# Mutating a minibinder against a cyanobacterial COQ10 START domain

The target was a Coenzyme Q-binding protein COQ10 START domain-containing protein from Cyanobacteriota, and the binder was a helical minibinder of 68 residues. Nothing here was made or assayed, so every structure and binding outcome is a prediction.

Target sequence: MTVFSPLLPNITDRLSSAERDALSRKQPVVTGQNGDYVGWILVEAPQDVVWDVLTDYSNFSQFLPTVVSSRVLTAEGNRKVVEQVDRRRILLMDITSTVQTENIEQAPDQIRFRLVSGDLNTLQGSWQIHGVEMKASDRPQVVITQTVTAEANAGFLNGMFYRVFEDSLKENLIALQQESERRL

Starting design: SYSNFDTLEGPTRFLLQFAGVLVRRNPDDPELRAKYERLRALANDPDASDAEIERAGAELAEYAERYL

Backbone model:
Amino acid sequence: MTVFSPLLPNITDRLSSAERDALSRKQPVVTGQNGDYVGWILVEAPQDVVWDVLTDYSNFSQFLPTVVSSRVLTAEGNRKVVEQVDRRRILLMDITSTVQTENIEQAPDQIRFRLVSGDLNTLQGSWQIHGVEMKASDRPQVVITQTVTAEANAGFLNGMFYRVFEDSLKENLIALQQESERRL
Amino acid sequence: SYSNFDTLEGPTRFLLQFAGVLVRRNPDDPELRAKYERLRALANDPDASDAEIERAGAELAEYAERYL
């Protein structure tokens, strides 16, 4: 079991050699398009620190660059309903969205989320944390993966929304890495 | 903000504002300018149909994605 957890043996199998190299250099990798994405980032921090960062919902606006506000509306055991307002500036214009998500926490390594209400038609996916040894280091290493499916409700602007969304995924992965490592 | 896209007016105004900046910054892209001017003309034409505006909007938005 510990040798072949469902995610450890195959977490990077779908990545090209260039993408695996980028991941080992601590760069984010995002694959997919048009609302269906998978993201990866290497983090040199213990799994429990990364878990604390991923579940630190009410502080997301302090370390995630796209988040204006984030607050827990409901907390019932491992179920958290979170309202998040995102904003991204493009040229001279702000693109803002508000969503409420249900987050089902399966400690210590998985969060499944889905849209409850907001500016999207759909939003769902998961976060997962995997212990790895991708580079020589005397610190623990994990890979964070995010799987997300989003369907925008912006008419003929949907394609632009998906491009902005994809860039935001990369920025947020970097921010999660930096915050996790800062907490050490 | 584009959270209220119930009619074509909001998306069209947003896109014309965004693409207008792009046209000024990219004088060497005549396709961008042509698509921008087409949507702008339709938006100012009282006889333009919603279908014409939506089609021109989609073509401009798709093209402008390369600048994101």

The starting design lay across two largely hydrophobic stretches of the target, I90 to I95 and A154 to R163. Binder helix 2 spanned them, with L8, P11 and L15 against target F156, F14 and F18 against target M93, and V21 and L22 against target L91. Helix 1 contributed F5, while helix 4 and the C-terminal residue lay along the target helix bearing M160 and R163.

Each candidate was compared with the running best, initially the starting design. Mutations always refer to the binder.

## The C-terminal end

L68A shortened the binder's last residue, which rested on target M160 and R163. Predicted affinity was far lower, and the mutation was dropped. The complex could no longer be modelled with confidence, suggesting that the leucine secured this end of the binder in a way a methyl group could not.

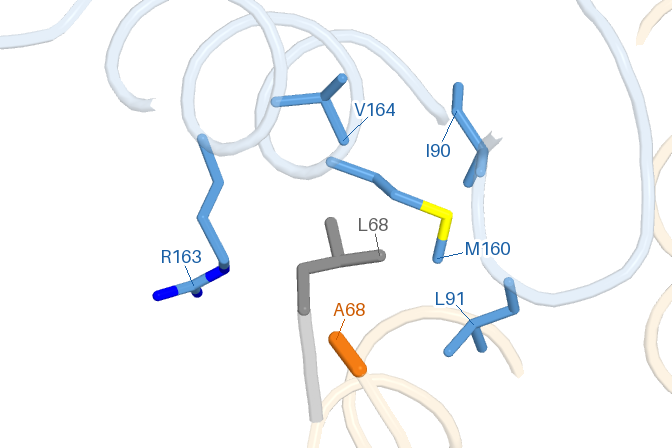
L68A near target I90, L91, M160, R163 and V164, with the old side chain gray, the new one orange and target residues blue. Each close-up shows one of several predicted models, with close polar atoms joined by dashes; only those that persist from model to model count as bonds in the text.

Q17N+E65D shortened two polar side chains. Q17 in helix 2 touched target M93, and E65 in helix 4 lay against target G159 and M160 while forming a salt bridge with R163. Computed binding went down, so neither was kept. N17 still reached M93, and D65 held the salt bridge but left G159 and M160. These changes did not establish which mutation was responsible.

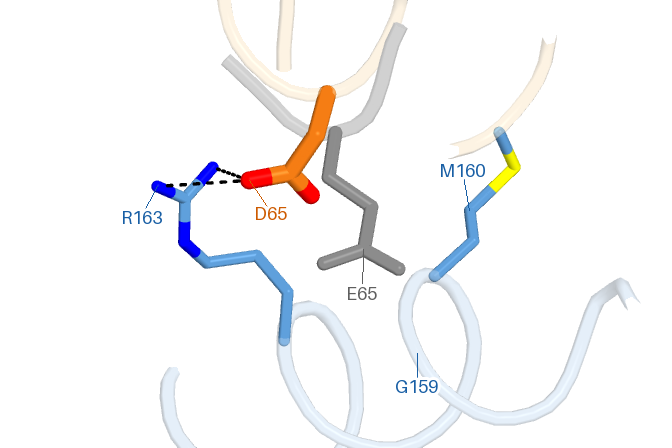
E65D beside target G159, M160 and R163.

## Helix 2 and the neighboring face of helix 4

F14D put an acid in place of a ring that contacted target M93, I95 and L157. It was predicted to be severely damaging and was discarded. D14 reached only M93. The likely cost was twofold: lost hydrophobic packing, and a charge among nonpolar side chains.

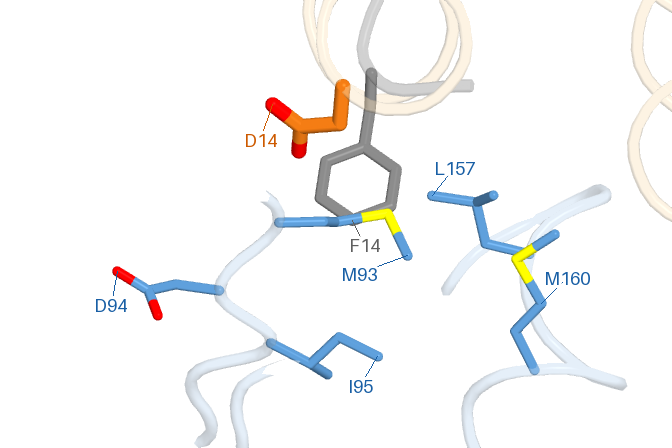
F14D with target M93, D94, I95, L157 and M160.

P11R+V21Q changed helix 2 near both ends, where P11 sat on target F156 and L157 and V21 on target L91. Predicted affinity was higher, and this became the running best. R11 extended the proline's contacts to target A154 and G155. Q21 retained L91 and added target L92, including a hydrogen bond to its backbone. Either longer side chain could have supplied the gain, which came even though binder E65 lost its salt bridge.

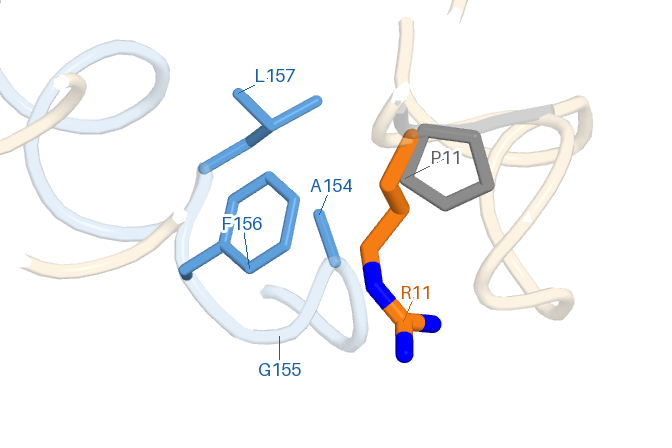
P11R along target A154, G155, F156 and L157.

A58K+E65Q altered helix 4. A58 only grazed target F156, whereas E65 now lay on target G159 and M160, with hydrogen bonds involving M160 and R163. The pair was predicted to be tolerated, leaving the running best in place. K58 stayed marginal and Q65 kept only G159, so the glutamate's charge and hydrogen bonds appeared dispensable.

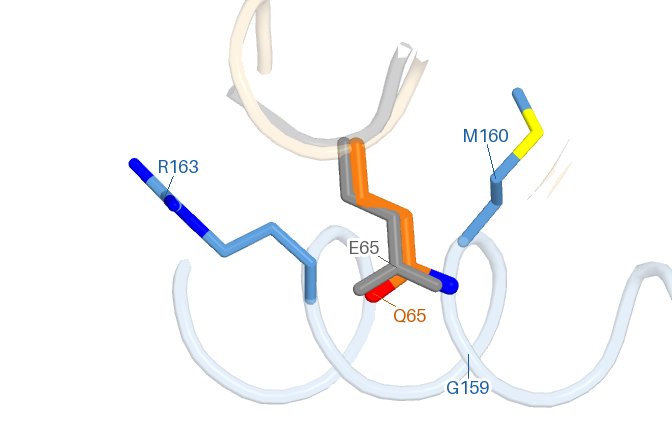
E65Q next to target G159, M160 and R163.

R24E reversed the charge of a helix 2 residue with no stable target contact. Computed binding barely moved, and R24 was retained. E24 also stayed clear of the target, which probably explained the indifference.

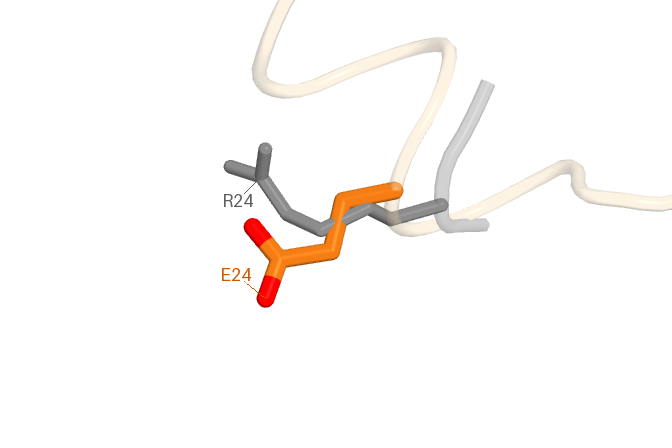
R24E, with no target residue near enough to be drawn.

F14H+Q17Y replaced the phenylalanine on target M93, I95 and L157 and the glutamine on M93. The candidate had lower predicted affinity and was set aside. H14 held only M93, Y17 merely brushed target L92, and binder Q21 lost its backbone hydrogen bond to L92. The smaller, more polar ring plausibly covered the hydrophobic patch less well, though the tyrosine may also have contributed.

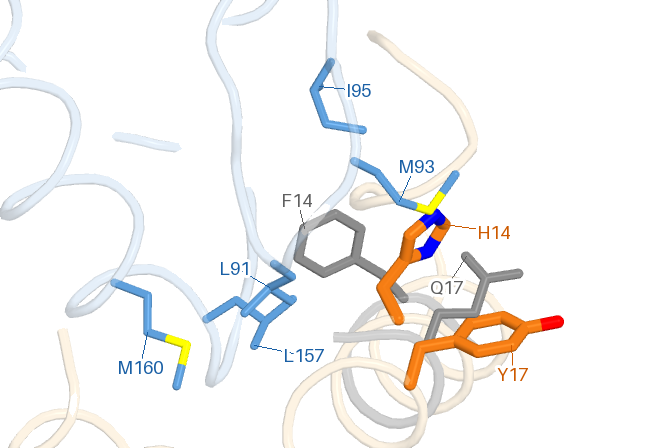
F14H+Q17Y among target L91, M93, I95, L157 and M160.

## The N-terminal end and the middle of helix 2

S1M+F18H changed the first residue, which touched target S97, and a helix 2 ring lying on target I90, L91 and M160. Computed binding went down, and the running best stood. M1 only skimmed target T96 and S97. H18 contacted L91 and L92 but left I90 and M160, and the Q21 hydrogen bond again disappeared. Histidine may have been too polar for this site, but its effect was not isolated.

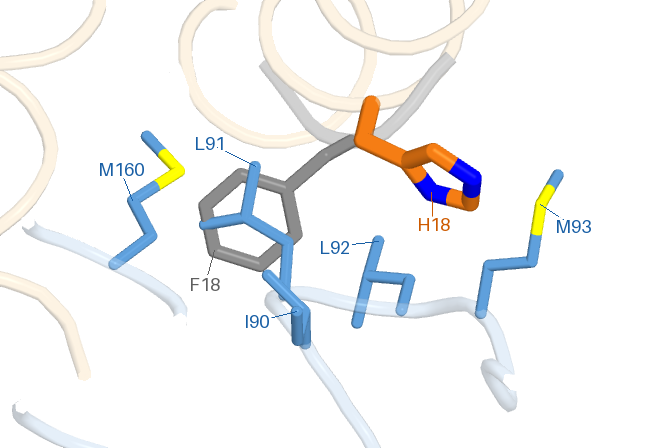
F18H near target I90, L91, L92, M93 and M160.

Y2S removed a helix 1 ring that lay against target D119 and F161 and hydrogen-bonded to the D119 backbone. Predicted affinity was about the same, and the mutation was not adopted. S2 made no lasting contact, while binder F18 picked up target M93. The tyrosine seemed to give little net benefit despite its contacts.

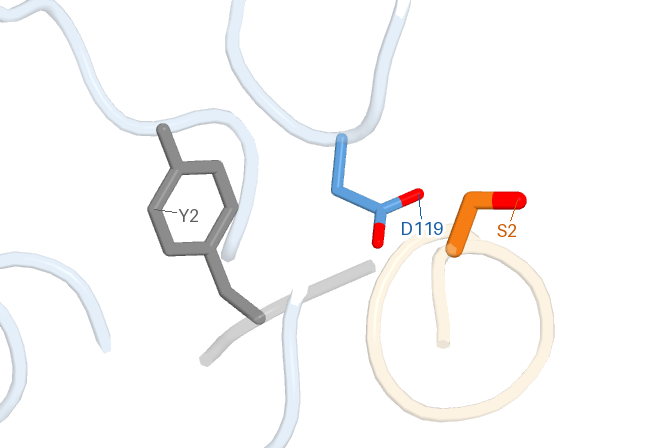
Y2S near target D119, with the old binder laid onto the new pose.

D6K+F18L combined a charge reversal in helix 1, at a residue without consistent target contact, with replacement of the ring on target I90, L91 and M160. The pair was predicted to be advantageous and was carried forward. K6 stayed off the target, while L18 kept the ring's partners and added target M93. Binder F5 also reached target I95, and binder L15 reached M160. A compact hydrophobic residue may have let the helix settle more closely, although an indirect effect of K6 could not be excluded.

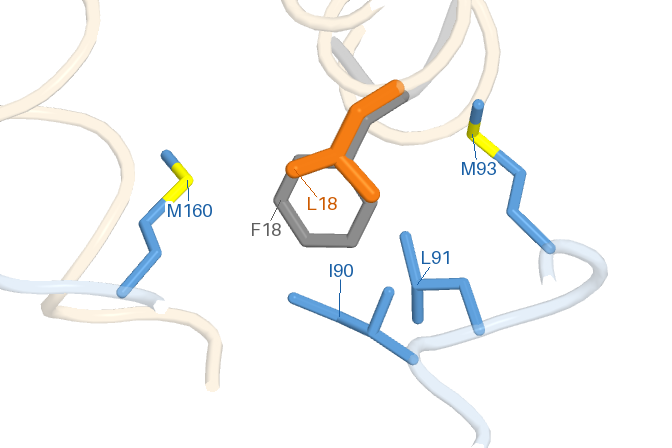
F18L against target I90, L91, M93 and M160.

## Helix 1 beside the target strand

Y2L replaced a tyrosine that by now touched target S97, D119, L120 and F161. It also hydrogen-bonded to the backbone of target N153 and paired backbone to backbone with target T96. Computed binding went up, making this the running best. L2 gave up the N153 bond, kept the rest and added target I95. Since serine had been neutral in an earlier background, the gain probably reflected leucine's fit to this partly nonpolar site more than removal of the ring.

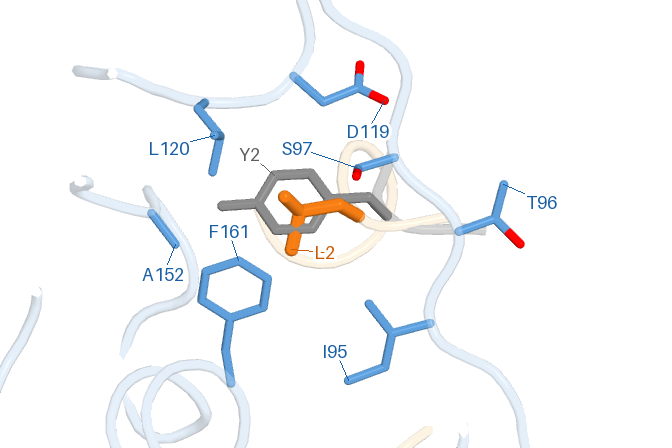
L2 and the tyrosine it replaced in Y2L, among target I95, T96, S97, D119, L120 and F161.

S3E lengthened a helix 1 residue that scarcely met target D119. It was predicted to be tolerated but was not retained. E3 brought a negative charge close to that aspartate, and any repulsion was apparently small, perhaps because of solvent exposure.

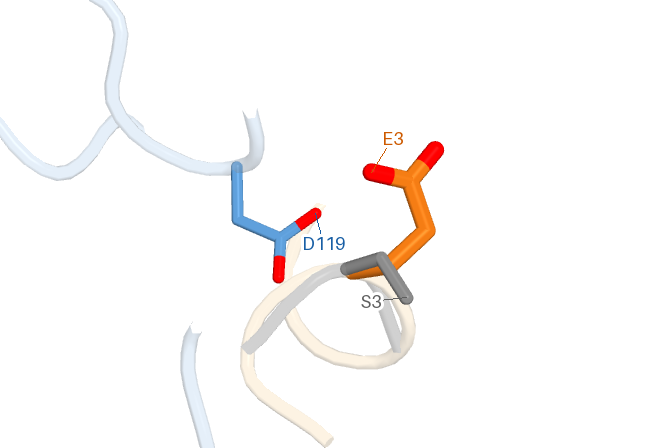
S3E beside target D119.

## The surface around target F156, L157 and M160

F14I+L15F exchanged aromatic and aliphatic character between helix 2 neighbors. F14 contacted target M93, I95 and L157, and L15 contacted target F156, L157 and M160. Predicted affinity was lower, so both were dropped. F15 kept the leucine's partners, but I14 reached only M93, and binder R11 lost L157. Isoleucine probably lacked the ring's reach, though the bulkier F15 might also have shifted the helix.

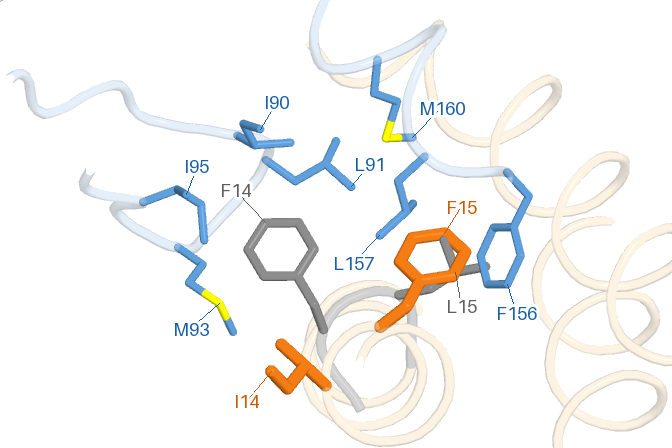
F14I+L15F with target M93, I95, F156, L157 and M160.

L15K+E65P replaced the leucine on target F156, L157 and M160 and the glutamate on target G159 and M160. Computed binding went down sharply, and the candidate was discarded. No reliable binding arrangement emerged. A charge in the hydrophobic center or a proline disrupting helix 4 could each have caused this.

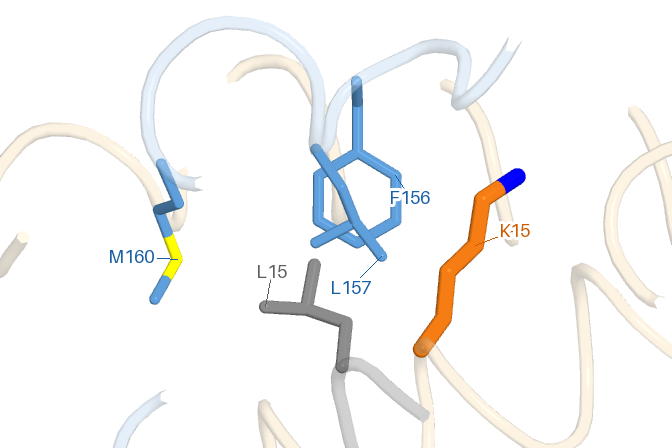
L15K near target F156, L157 and M160.

R11Q removed the charge from the side chain running along target A154 to L157. Predicted affinity was essentially unchanged, and R11 stayed. Q11 covered the same residues and hydrogen-bonded to the F156 backbone, suggesting that a long polar side chain sufficed without a positive charge.

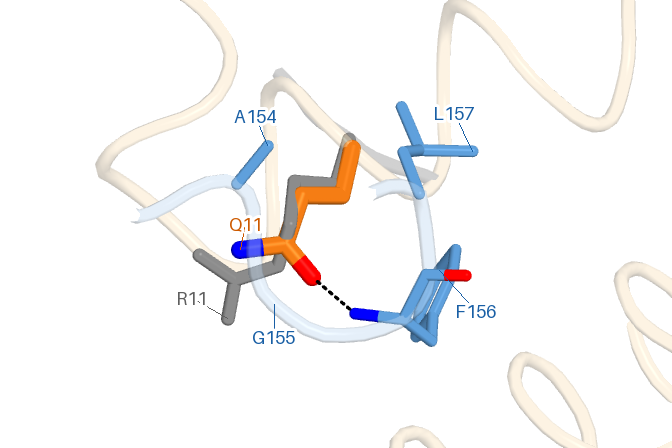
R11Q along target A154, G155, F156 and L157.

R11L+F14M changed both the arginine on target A154 to L157 and the ring on target M93, I95 and L157. The combination was predicted to be highly damaging and was rejected. L11 lost target G155, M14 lost L157, and binder L15 and L18 both left target M160. Hydrophobicity alone seemed insufficient to preserve the fit, although the loss could not be divided between the mutations.

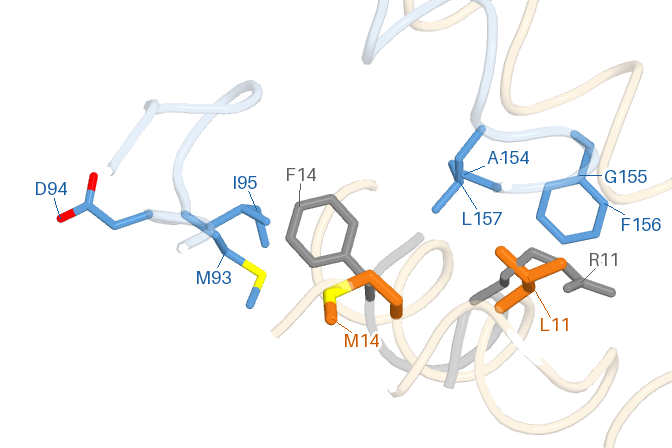
R11L+F14M with target M93, I95, A154, G155, F156 and L157.

E65H put an imidazole in place of the glutamate lying on target G159 and M160. Computed binding held level, and the running best was unchanged. H65 made only glancing contact with those residues and target R163, implying that this packing contributed little.

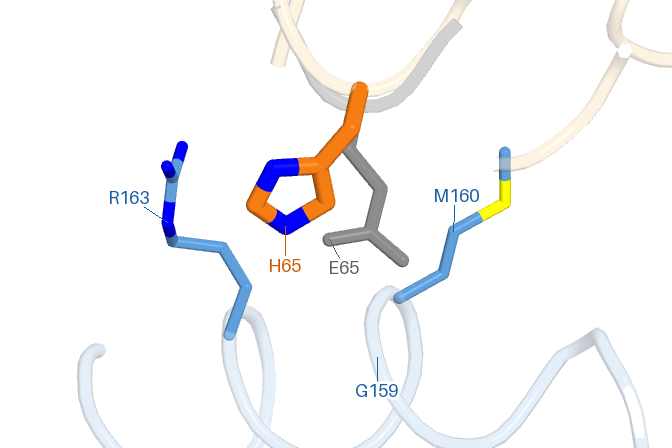
E65H beside target G159, M160 and R163.

## The whole interface

The best design overall carried Y2L+D6K+P11R+F18L+V21Q. Its predicted affinity was far higher than that of the starting design, and its interface was modelled with confidence.

Final design: SLSNFKTLEGRTRFLLQLAGQLVRRNPDDPELRAKYERLRALANDPDASDAEIERAGAELAEYAERYL

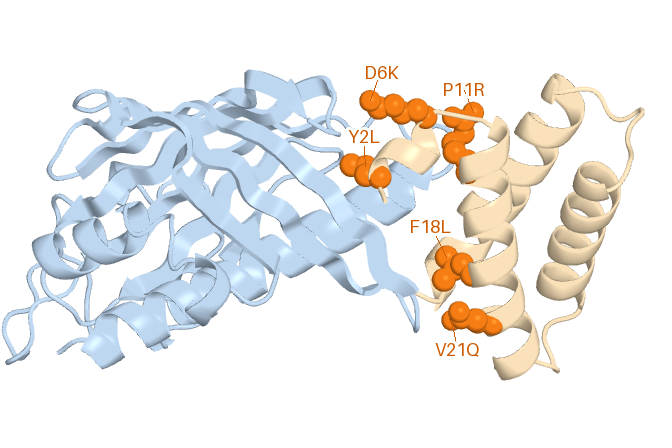
The final complex, with the target pale blue, the binder pale orange and side chains that differ from the start shown as orange spheres.

The predictions favored continuous hydrophobic cover of target I90, L91, M93, I95, F156, L157 and M160. At binder position 14 they favored phenylalanine, bridging M93, I95 and L157. Every replacement lost L157 and came with lower predicted affinity, although only aspartate was tried alone. Leucine was preferred at positions 2 and 68, and the best design also had it at 15 and 18, where the evidence came from paired mutations. Binder F5, L8, L22 and A61 added packing but were never varied.

Around this center, the models favored long polar side chains: arginine or glutamine at binder position 11, along the target's A154 to F156 loop, and glutamine at 21, reaching the backbone of target L92. These two positions first improved as a pair. Binder positions 3, 24, 58 and 65 accepted some substitutions, and a salt bridge to target R163 was not required.

The predictions argued against truncating L68 or replacing F14. With less certainty, they also argued against charged or polar residues at binder positions 15 and 18 and proline in helix 4.